Side-chain swaps in a nanobody against a stress-response A/B barrel protein

The target is the stress-response A/B barrel domain-containing protein from Hyphomicrobiales.

Target sequence: MTIRHVVLFDYADVPEREIQEVIAGLNALPGKIPEILDWSLTEDLGKRAGSFRYCLIAHFEDMATMERYLAHPEHEKAVARAMPILTRLAEHDHLV

Starting nanobody, numbered sequentially rather than by an antibody scheme: QWQLVESGGGLVQAGGSLRLSCTASGFTVSEIFMGWYRQTAGNEREWVAAITASDITVYADSVKGRFTISRDNAKNTVYLQMNSLKPEDTAVYYCAAFDYRGSRGGVLEKYWGQGTPVTVSS

Here is the predicted structure of the unmutated complex.
């Protein structure tokens, strides 16, 4: 069984370049962090109230492996770049 | 209850340096994502620099190599060292703290200081 890590997020009304830098930094993580087994980062299709603009889904072998990912310096750098523009953030982890 | 107080702004000649300070109360700076923003008249606040709990630093391209963010945990204070200042660095500078740990699918809280003005003359 593996861990599915799900992150939903929104961002402030900022220049598109800033958003693209955050997305590019996140999408670079699979190439830098071997613990990541699978990765998708996709934009929301709906316009319903309560929707988040982006959904990140990543898979890890177990909880310990996911915790190494969360503490990884490259992950912290990506989060530090994203944090200034985020407005909402939700996280969910489960077994698959 | 979270409060941030910026200081160290002022008037400086182009090419000069300033060090901004941000002293926090109600929380511990070593446990929170901290950042600096700046704002010019008629514009939104723009991000300048940030520091993580693990001392990972990130900078906006416009200040990279000239500005340095740092933290003194004993003083519960975050600094922005600004070198090689240019007239376009003229702005009100704000310290920010980011509290996402208490949000469960909710609004990401940002806490701001009152700002410290910086003027860089040519």
């Amino acid at each position: 069984m593996t861990i599915r890590h799900v992150v939903l997020f929104d961002y402030a009304d900022v220049p598109e370049r800033e958003i693209q830098e955050v997305i590019a930094g996140l999408n670079a993580l699979p190439g830098k962090i071997p613990e990541i087994l699978d990765w998708s980062l996709t934009e929301d299709l709906g316009k319903r109230a309560g929707s988040f603009r982006y959904c990140l889904i990543a898979h890890f072998e177990d909880m310990a492996t996911m915790e190494r990912y969360l503490a990884h310096p490259e992950h912290e750098k990506a989060v530090a770049r994203a944090m200034p523009i985020l407005t909402r953030l939700a996280e969910h982890d489960h077994l698959v | 209850q979270w409060q941030l107080v910026e200081s160290g702004g002022g008037l400086v000649q182009a090419g000069g340096s300033l060090r901004l300070s941000c002293t926090a109360s109600g929380f511990t700076v070593s446990e929170i994502f901290m950042g600096w923003y700046r704002q010019t008249a008629g514009n939104e606040r723009e991000w300048v620099a940030a520091i993580t709990a693990s001392d990972i630093t990130v900078y906006a391209d416009s200040v990279k190599g000239r500005f340095t963010i740092s933290r003194d945990n004993a003083k519960n204070t975050v600094y922005l060292q600004m070198n090689s200042l240019k007239p376009e660095d003229t702005a009100v500078y704000y310290c920010a703290a980011f509290d996402y740990r208490g949000s469960r699918g909710g609004v990401l809280e940002k806490y701001w200081g009152q700002g410290t003005p910086v003027t860089v003359s040519s």

Nothing here is measured; the structures and the effects on binding are all computational predictions.

1. The first mutant is K110N, in the binder's CDR3, where the lysine hydrogen-bonds to the backbone of target Leu86. The call is that predicted binding is flat, so the starting design remains the parent sequence. Asn110 only grazes Leu86, and binder Tyr100 comes away from target Leu89. Neither lost contact seems to be worth much here.

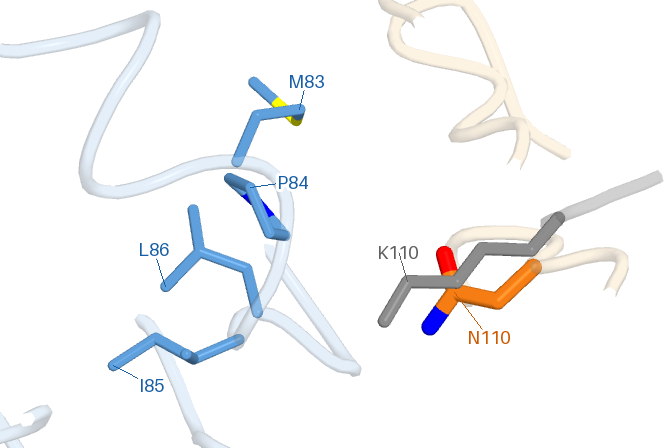
K110N, with the old side chain in gray, the new one in orange, and target Met83, Pro84, Ile85 and Leu86 in blue. Here and below, any dashes link polar atoms that lie close in one sampled model; a bond that most other predictions lack is treated as absent in the text.

2. S54R replaces a CDR2 serine that hydrogen-bonds to Glu76, on a target helix. Adding it should make binding no different, and the parent sequence stands. The arginine lies against Glu76 and forms a salt bridge with it. The cost of desolvating the charges and ordering a long side chain may cancel what the ion pair offers.

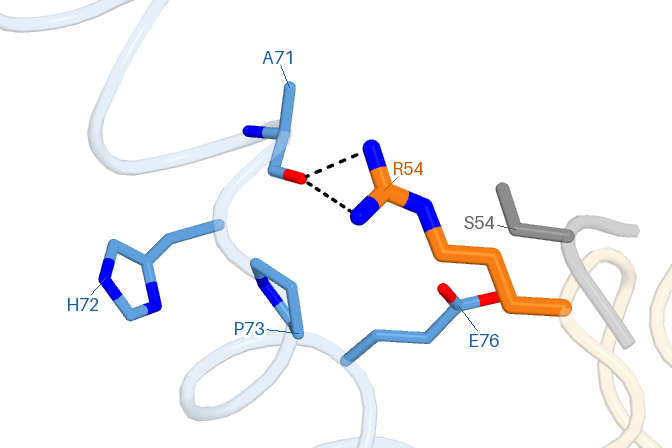
S54R beside target Ala71, His72, Pro73 and Glu76.

3. I56L moves the branch point of a CDR2 side chain that rests on target Glu76 and Lys77. Predicted binding stays level, and the swap is not kept. Leucine holds both contacts and reaches target Ala80, while binder Thr52 gains a hydrogen bond to Glu76. The two isomers probably cover this stretch of helix about equally well.

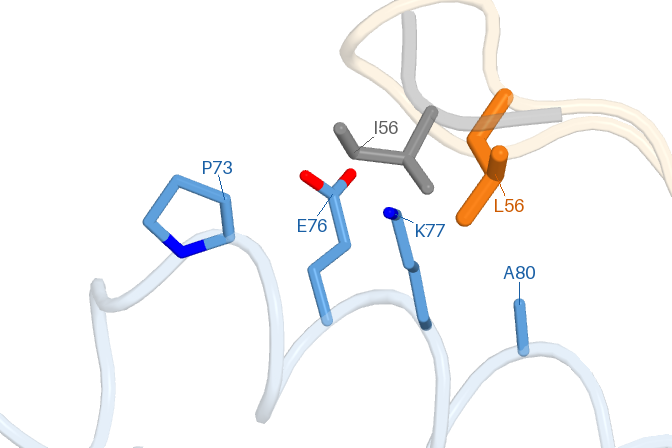
I56L with target Pro73, Glu76, Lys77 and Ala80.

4. V58I adds a carbon to the CDR2 valine that sits on target Ala80. The computed call is worse, so valine stays. The mutant cannot be placed on the target with confidence, which leaves no new contacts to read. My guess is that valine already fills the space over the alanine.

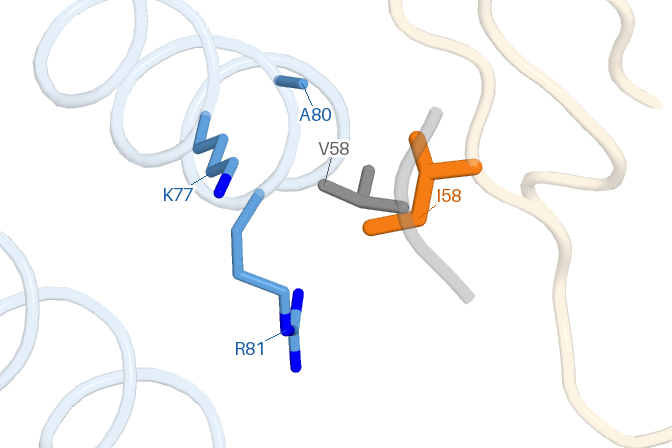
V58I near target Lys77, Ala80 and Arg81.

5. K110Y puts an aromatic ring in place of the lysine that bonds to the backbone of target Leu86. Predicted affinity is essentially unaltered, and the parent sequence is retained. Tyr110 hydrogen-bonds to the backbone of target Met83 instead, and the pose shifts. Binder Thr52 and the backbone of binder Ser54 gain hydrogen bonds to target Glu76, but binder Tyr100 leaves Met83 and binder Leu108 loses its backbone bond to target Thr87. It looks like an even trade between CDR2 and CDR3.

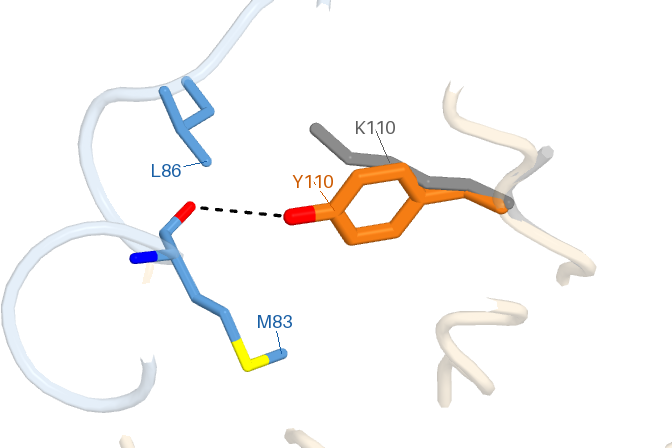
K110Y with target Met83 and Leu86, the old binder laid onto the new pose.

6. S54N exchanges the hydroxyl that bonds to target Glu76 for an amide. This mutant is expected to engage the target about as tightly as the parent sequence does, and is set aside. Asn54 also hydrogen-bonds to Glu76, so one donor apparently serves the carboxylate as well as the other.

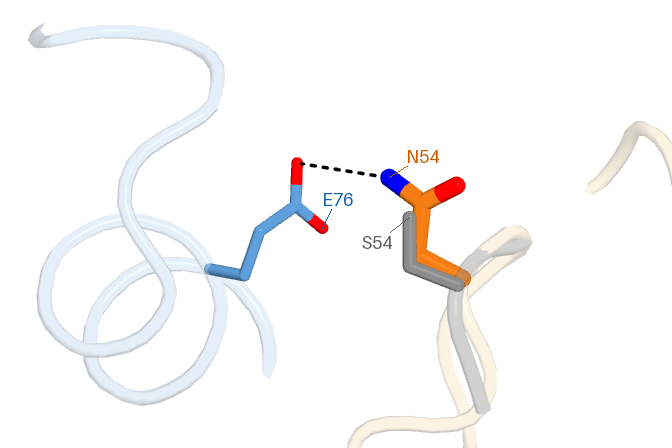
S54N and target Glu76.

7. V58W puts the largest side chain where binder Val58 meets target Ala80. Here the call is that predicted binding is down, and valine is kept. As with isoleucine, no reliable pose emerges. Both a small and a large increase in bulk do harm, which suggests a close fit against the helix, though there are no contacts to confirm it.

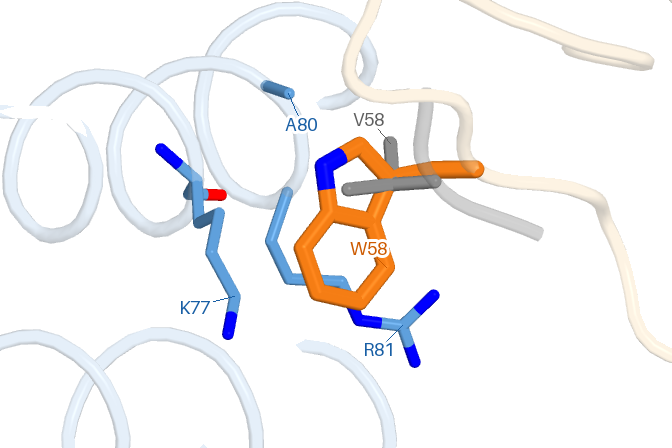
V58W near target Lys77, Ala80 and Arg81.

8. G106K gives a side chain to a CDR3 glycine that just brushes Thr87, Arg88 and Leu89 on a target strand. The swap should leave binding much the same, and it is not carried forward. Lys106 lies against target Glu91 without forming a salt bridge, and binder Leu108 loses its backbone bond to Thr87. The gain and the loss plausibly offset each other.

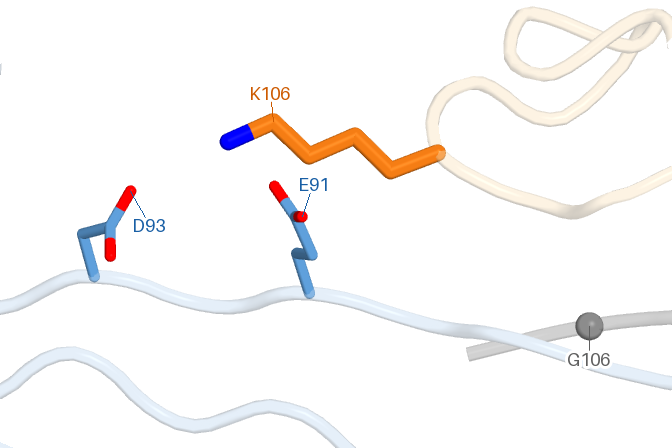
G106K with target Glu91 and Asp93, the old binder laid onto the new pose.

9. I56Y, G105V and V107Q come together. Binder Ile56 rests on target Glu76 and Lys77; in CDR3, Gly105 skims target Leu89 and Ala90, and Val107 skims target Thr87 and Arg88. Modelled binding stays level, so none is kept. Tyr56 covers target Lys77 and Ala80, while Val105 and Gln107 still hardly reach the strand. Binder Thr52 now touches and hydrogen-bonds to Glu76, and binder Tyr100 loses Leu89. Contact seems to be redistributed more than increased.

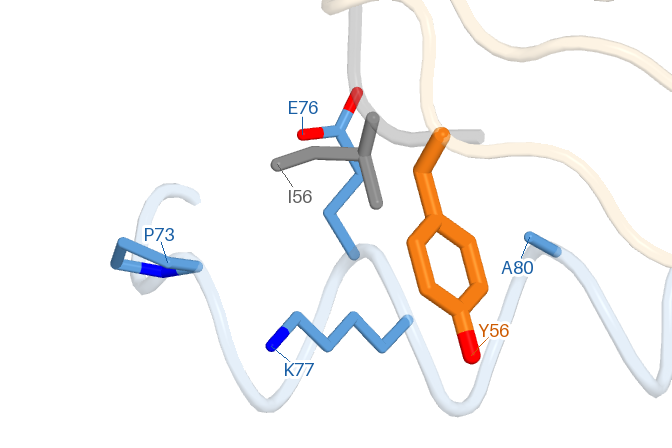
I56Y with target Pro73, Glu76, Lys77 and Ala80.

10. S54H and G106R replace the serine bonded to target Glu76 and the glycine lying lightly along target Thr87 to Leu89. The predicted call is no difference, and the parent sequence stands. His54 and binder Thr52 each lean on Glu76 and hydrogen-bond to it. Arg106 scarcely meets Leu89, and the backbone bond from binder Leu108 to Thr87 is lost, as it was with Lys106. Any gain on the helix may be spent on the strand.

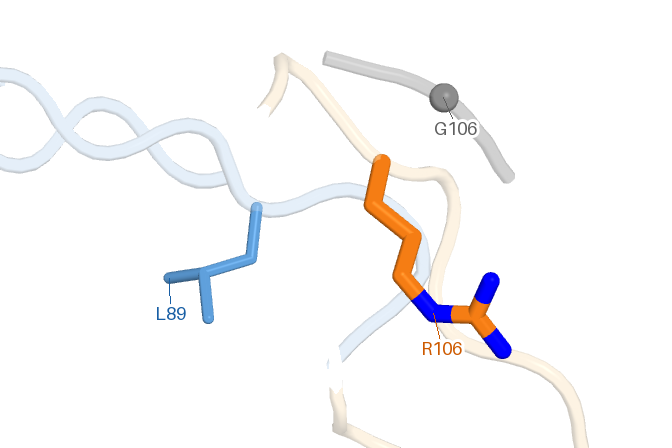
G106R beside target Leu89.

11. I56T and G106D alter the isoleucine on target Glu76 and Lys77 and that same glycine by the strand. Computed affinity is about unchanged, and neither swap is adopted. Thr56 keeps only Lys77, while Asp106 touches target Ala90 and makes a main-chain hydrogen bond with target Leu89. These may compensate, or both binder positions may simply be tolerant.

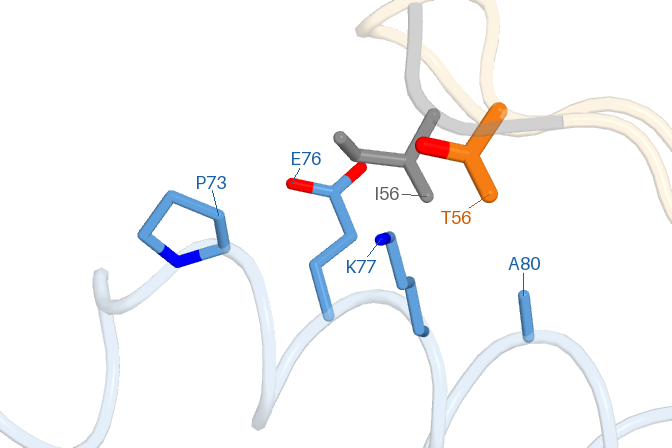
I56T with target Pro73, Glu76, Lys77 and Ala80.

12. L108I changes a CDR3 leucine that lies against target Met83, Leu86 and Thr87 and pairs with the Thr87 backbone. The mutant is predicted to engage the target more tightly than the parent sequence does, and takes its place. Ile108 keeps all of that and extends to target Arg88 and Leu89. Beta-branched residues favor an extended backbone, so isoleucine probably suits the strand pairing while covering more of the strand.

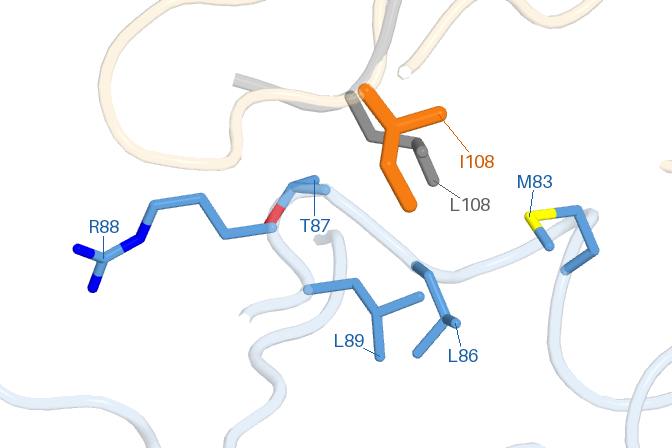
L108I with target Met83, Leu86, Thr87, Arg88 and Leu89.

13. T52S removes a methyl group from the CDR2 threonine that touches target Ala80. The call is that predicted binding is up, and T52S joins L108I in the parent sequence. Ser52 itself makes no lasting contact. Binder Ile56 settles onto Ala80, binder Trp47 hydrogen-bonds to target Glu18, and binder Asp61 is no longer close to the like-charged target Glu21, although binder Tyr37 loses its packing against target Pro84. The benefit is presumably indirect, with the smaller residue letting its neighbors seat better.

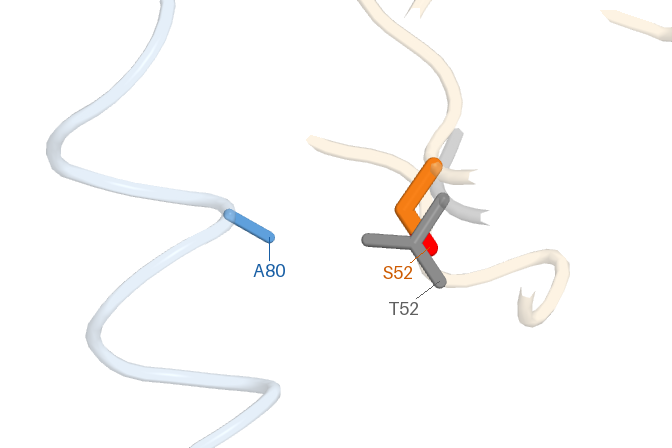
T52S and target Ala80.

14. S54Y places a phenol where the binder's serine hydrogen-bonds to target Glu76. Adding it should make binding weaker, so serine stays. The ring rests on Glu76 without the polar bond that arginine, asparagine and histidine each preserved. Binder Glu44 and Asp61 also come near target Asp13 and Glu21, respectively. The missing bond and the repulsion between acids are both likely contributors.

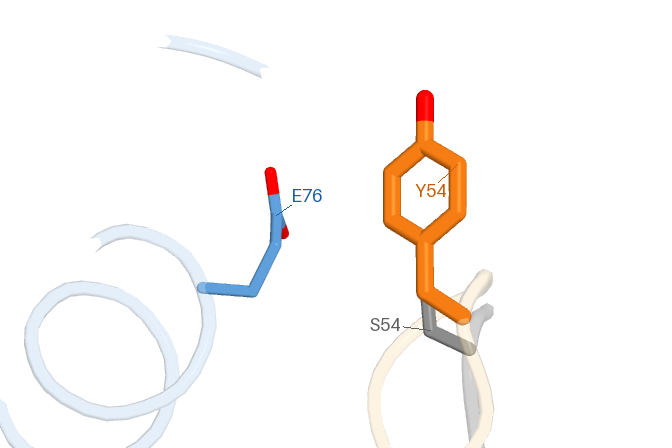
S54Y and target Glu76.

15. K110Y is now made in the parent sequence carrying L108I and T52S, where the lysine only grazes target Leu86. Predicted binding drops sharply, and the swap is discarded. Tyr110 hydrogen-bonds to the backbones of target Met83 and Leu86, but binder Phe33 trades target Pro84 for Val79. Binder Trp47 loses its bond to target Glu18, and binder Ile56 leaves target Ala80. Accommodating the ring may undo the seating that came with T52S.

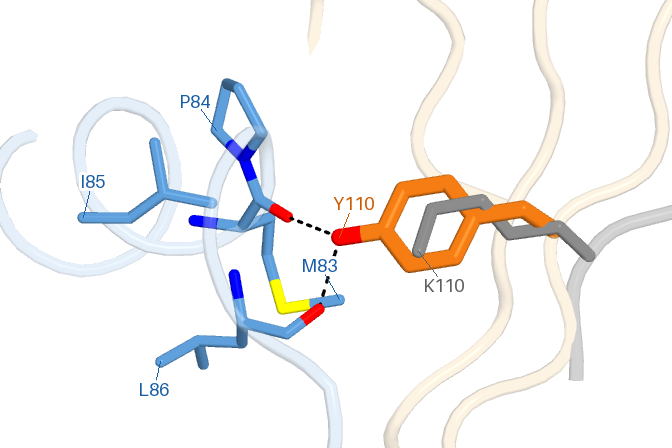
K110Y with target Met83, Pro84, Ile85 and Leu86.

16. F33L and S54K change the CDR1 phenylalanine spanning target Ala80, Met83 and Pro84 and the serine bonded to target Glu76. The computed call is worse, and neither is kept. Leu33 misses Pro84, while Lys54 lies along Glu76 in a salt bridge. Binder Ile108 gains Met83 but loses target Arg88, and binder Lys110 bonds to the Pro84 backbone. Binder Trp47 and Ile56 give up their recent gains again. Since a salt bridge from Arg54 was harmless earlier, I suspect the lost ring, but the two swaps cannot be separated.

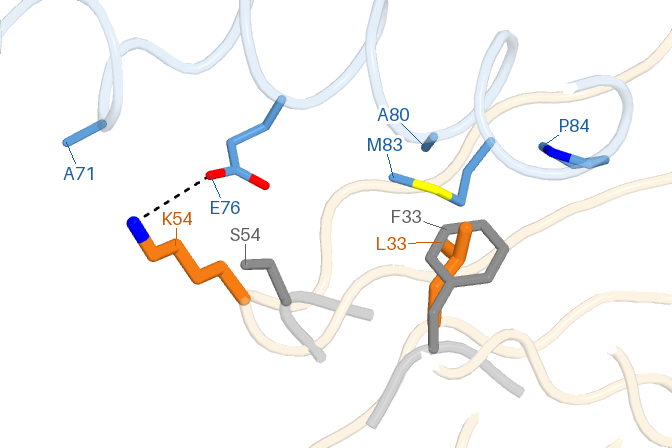
F33L and S54K with target Glu76, Ala80, Met83 and Pro84.

17. Y100T and S103R both fall in CDR3, where Tyr100 now only brushes target Leu89 and Ser103 has no stable partner on the target. Predicted affinity is improved, and both enter the parent sequence. Thr100 touches target Met83. Arg103 lies over Leu89, hydrogen-bonds to its backbone and forms a salt bridge with target Glu91, although binder Asp61 is again near target Glu21. The arginine's hold on the strand is an attractive explanation, but the threonine may share the credit.

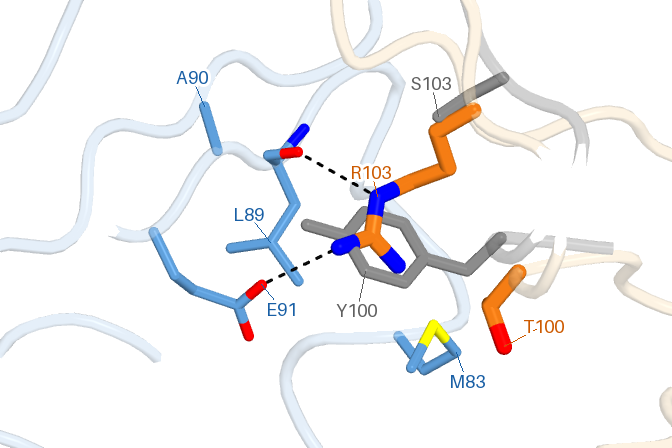
Y100T and S103R with target Met83, Leu89, Ala90 and Glu91.

18. F98I, E109N and K110Y are combined in CDR3. Binder Phe98 sits on target Met83 and Pro84, Glu109 makes no persistent contact, and Lys110 skims target Leu86. This mutant is expected to bind more tightly than the parent sequence, and all three swaps are kept. Ile98 retains only Met83, Asn109 still has no steady partner, and Tyr110 bonds to the backbones of Met83 and Leu86. Those same bonds accompanied a large loss in mutant 15, so context evidently matters. A smaller residue at 98 may make room for the ring, though E109N or the inherited Y100T and S103R could equally be involved.

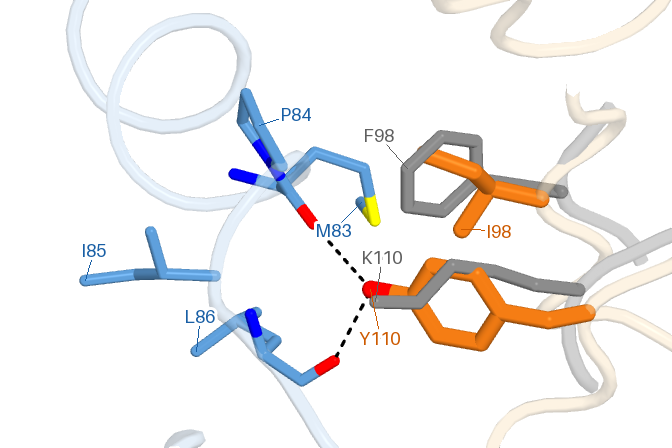
K110Y and F98I with target Met83, Pro84, Ile85 and Leu86.

The best design overall is mutant 18, which carries T52S, F98I, Y100T, S103R, L108I, E109N and K110Y. It is predicted to bind far better than the starting nanobody, and its interface is modelled with confidence.

Final sequence: QWQLVESGGGLVQAGGSLRLSCTASGFTVSEIFMGWYRQTAGNEREWVAAISASDITVYADSVKGRFTISRDNAKNTVYLQMNSLKPEDTAVYYCAAIDTRGRRGGVINYYWGQGTPVTVSS

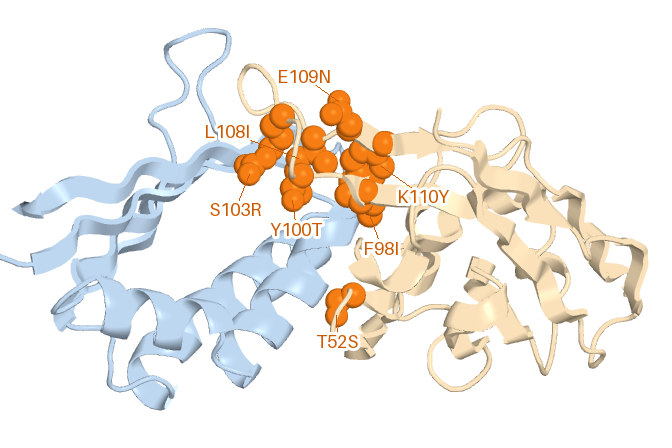
The whole final complex, with the target in pale blue, the binder in pale orange and the side chains that differ from the start as orange spheres.

The predictions favor a binder that holds both the target's helical surface from Glu76 to Pro84 and its strand from Thr87 to Glu91. Along the strand, they favor main-chain pairing through binder Gly106 and Ile108, with isoleucine preferred to leucine at 108. Binder Arg103, which reaches target Glu91, is favored together with Thr100. Target Met83 is covered by the binder's Phe33, Ile98 and Thr100, and binder Tyr110 bonds to the adjoining backbone, though it belongs to an improvement only alongside the other CDR3 swaps.

Against the helical surface, the favored binder has a small serine at 52, a valine at 58 and a side chain at 54 that can make a polar bond to target Glu76, for which serine is enough. Position 56 is more forgiving. The binder's framework contributes too: Tyr37 bonds to the backbone of target Pro84, Trp47 lies on target Glu18, Arg81 and Pro84, and Asp61 pairs with target Arg17. The predictions argue against extra bulk at 58, tyrosine at 54, F33L combined with S54K, and K110Y on its own, and they give little reward for a new bond that costs contacts elsewhere.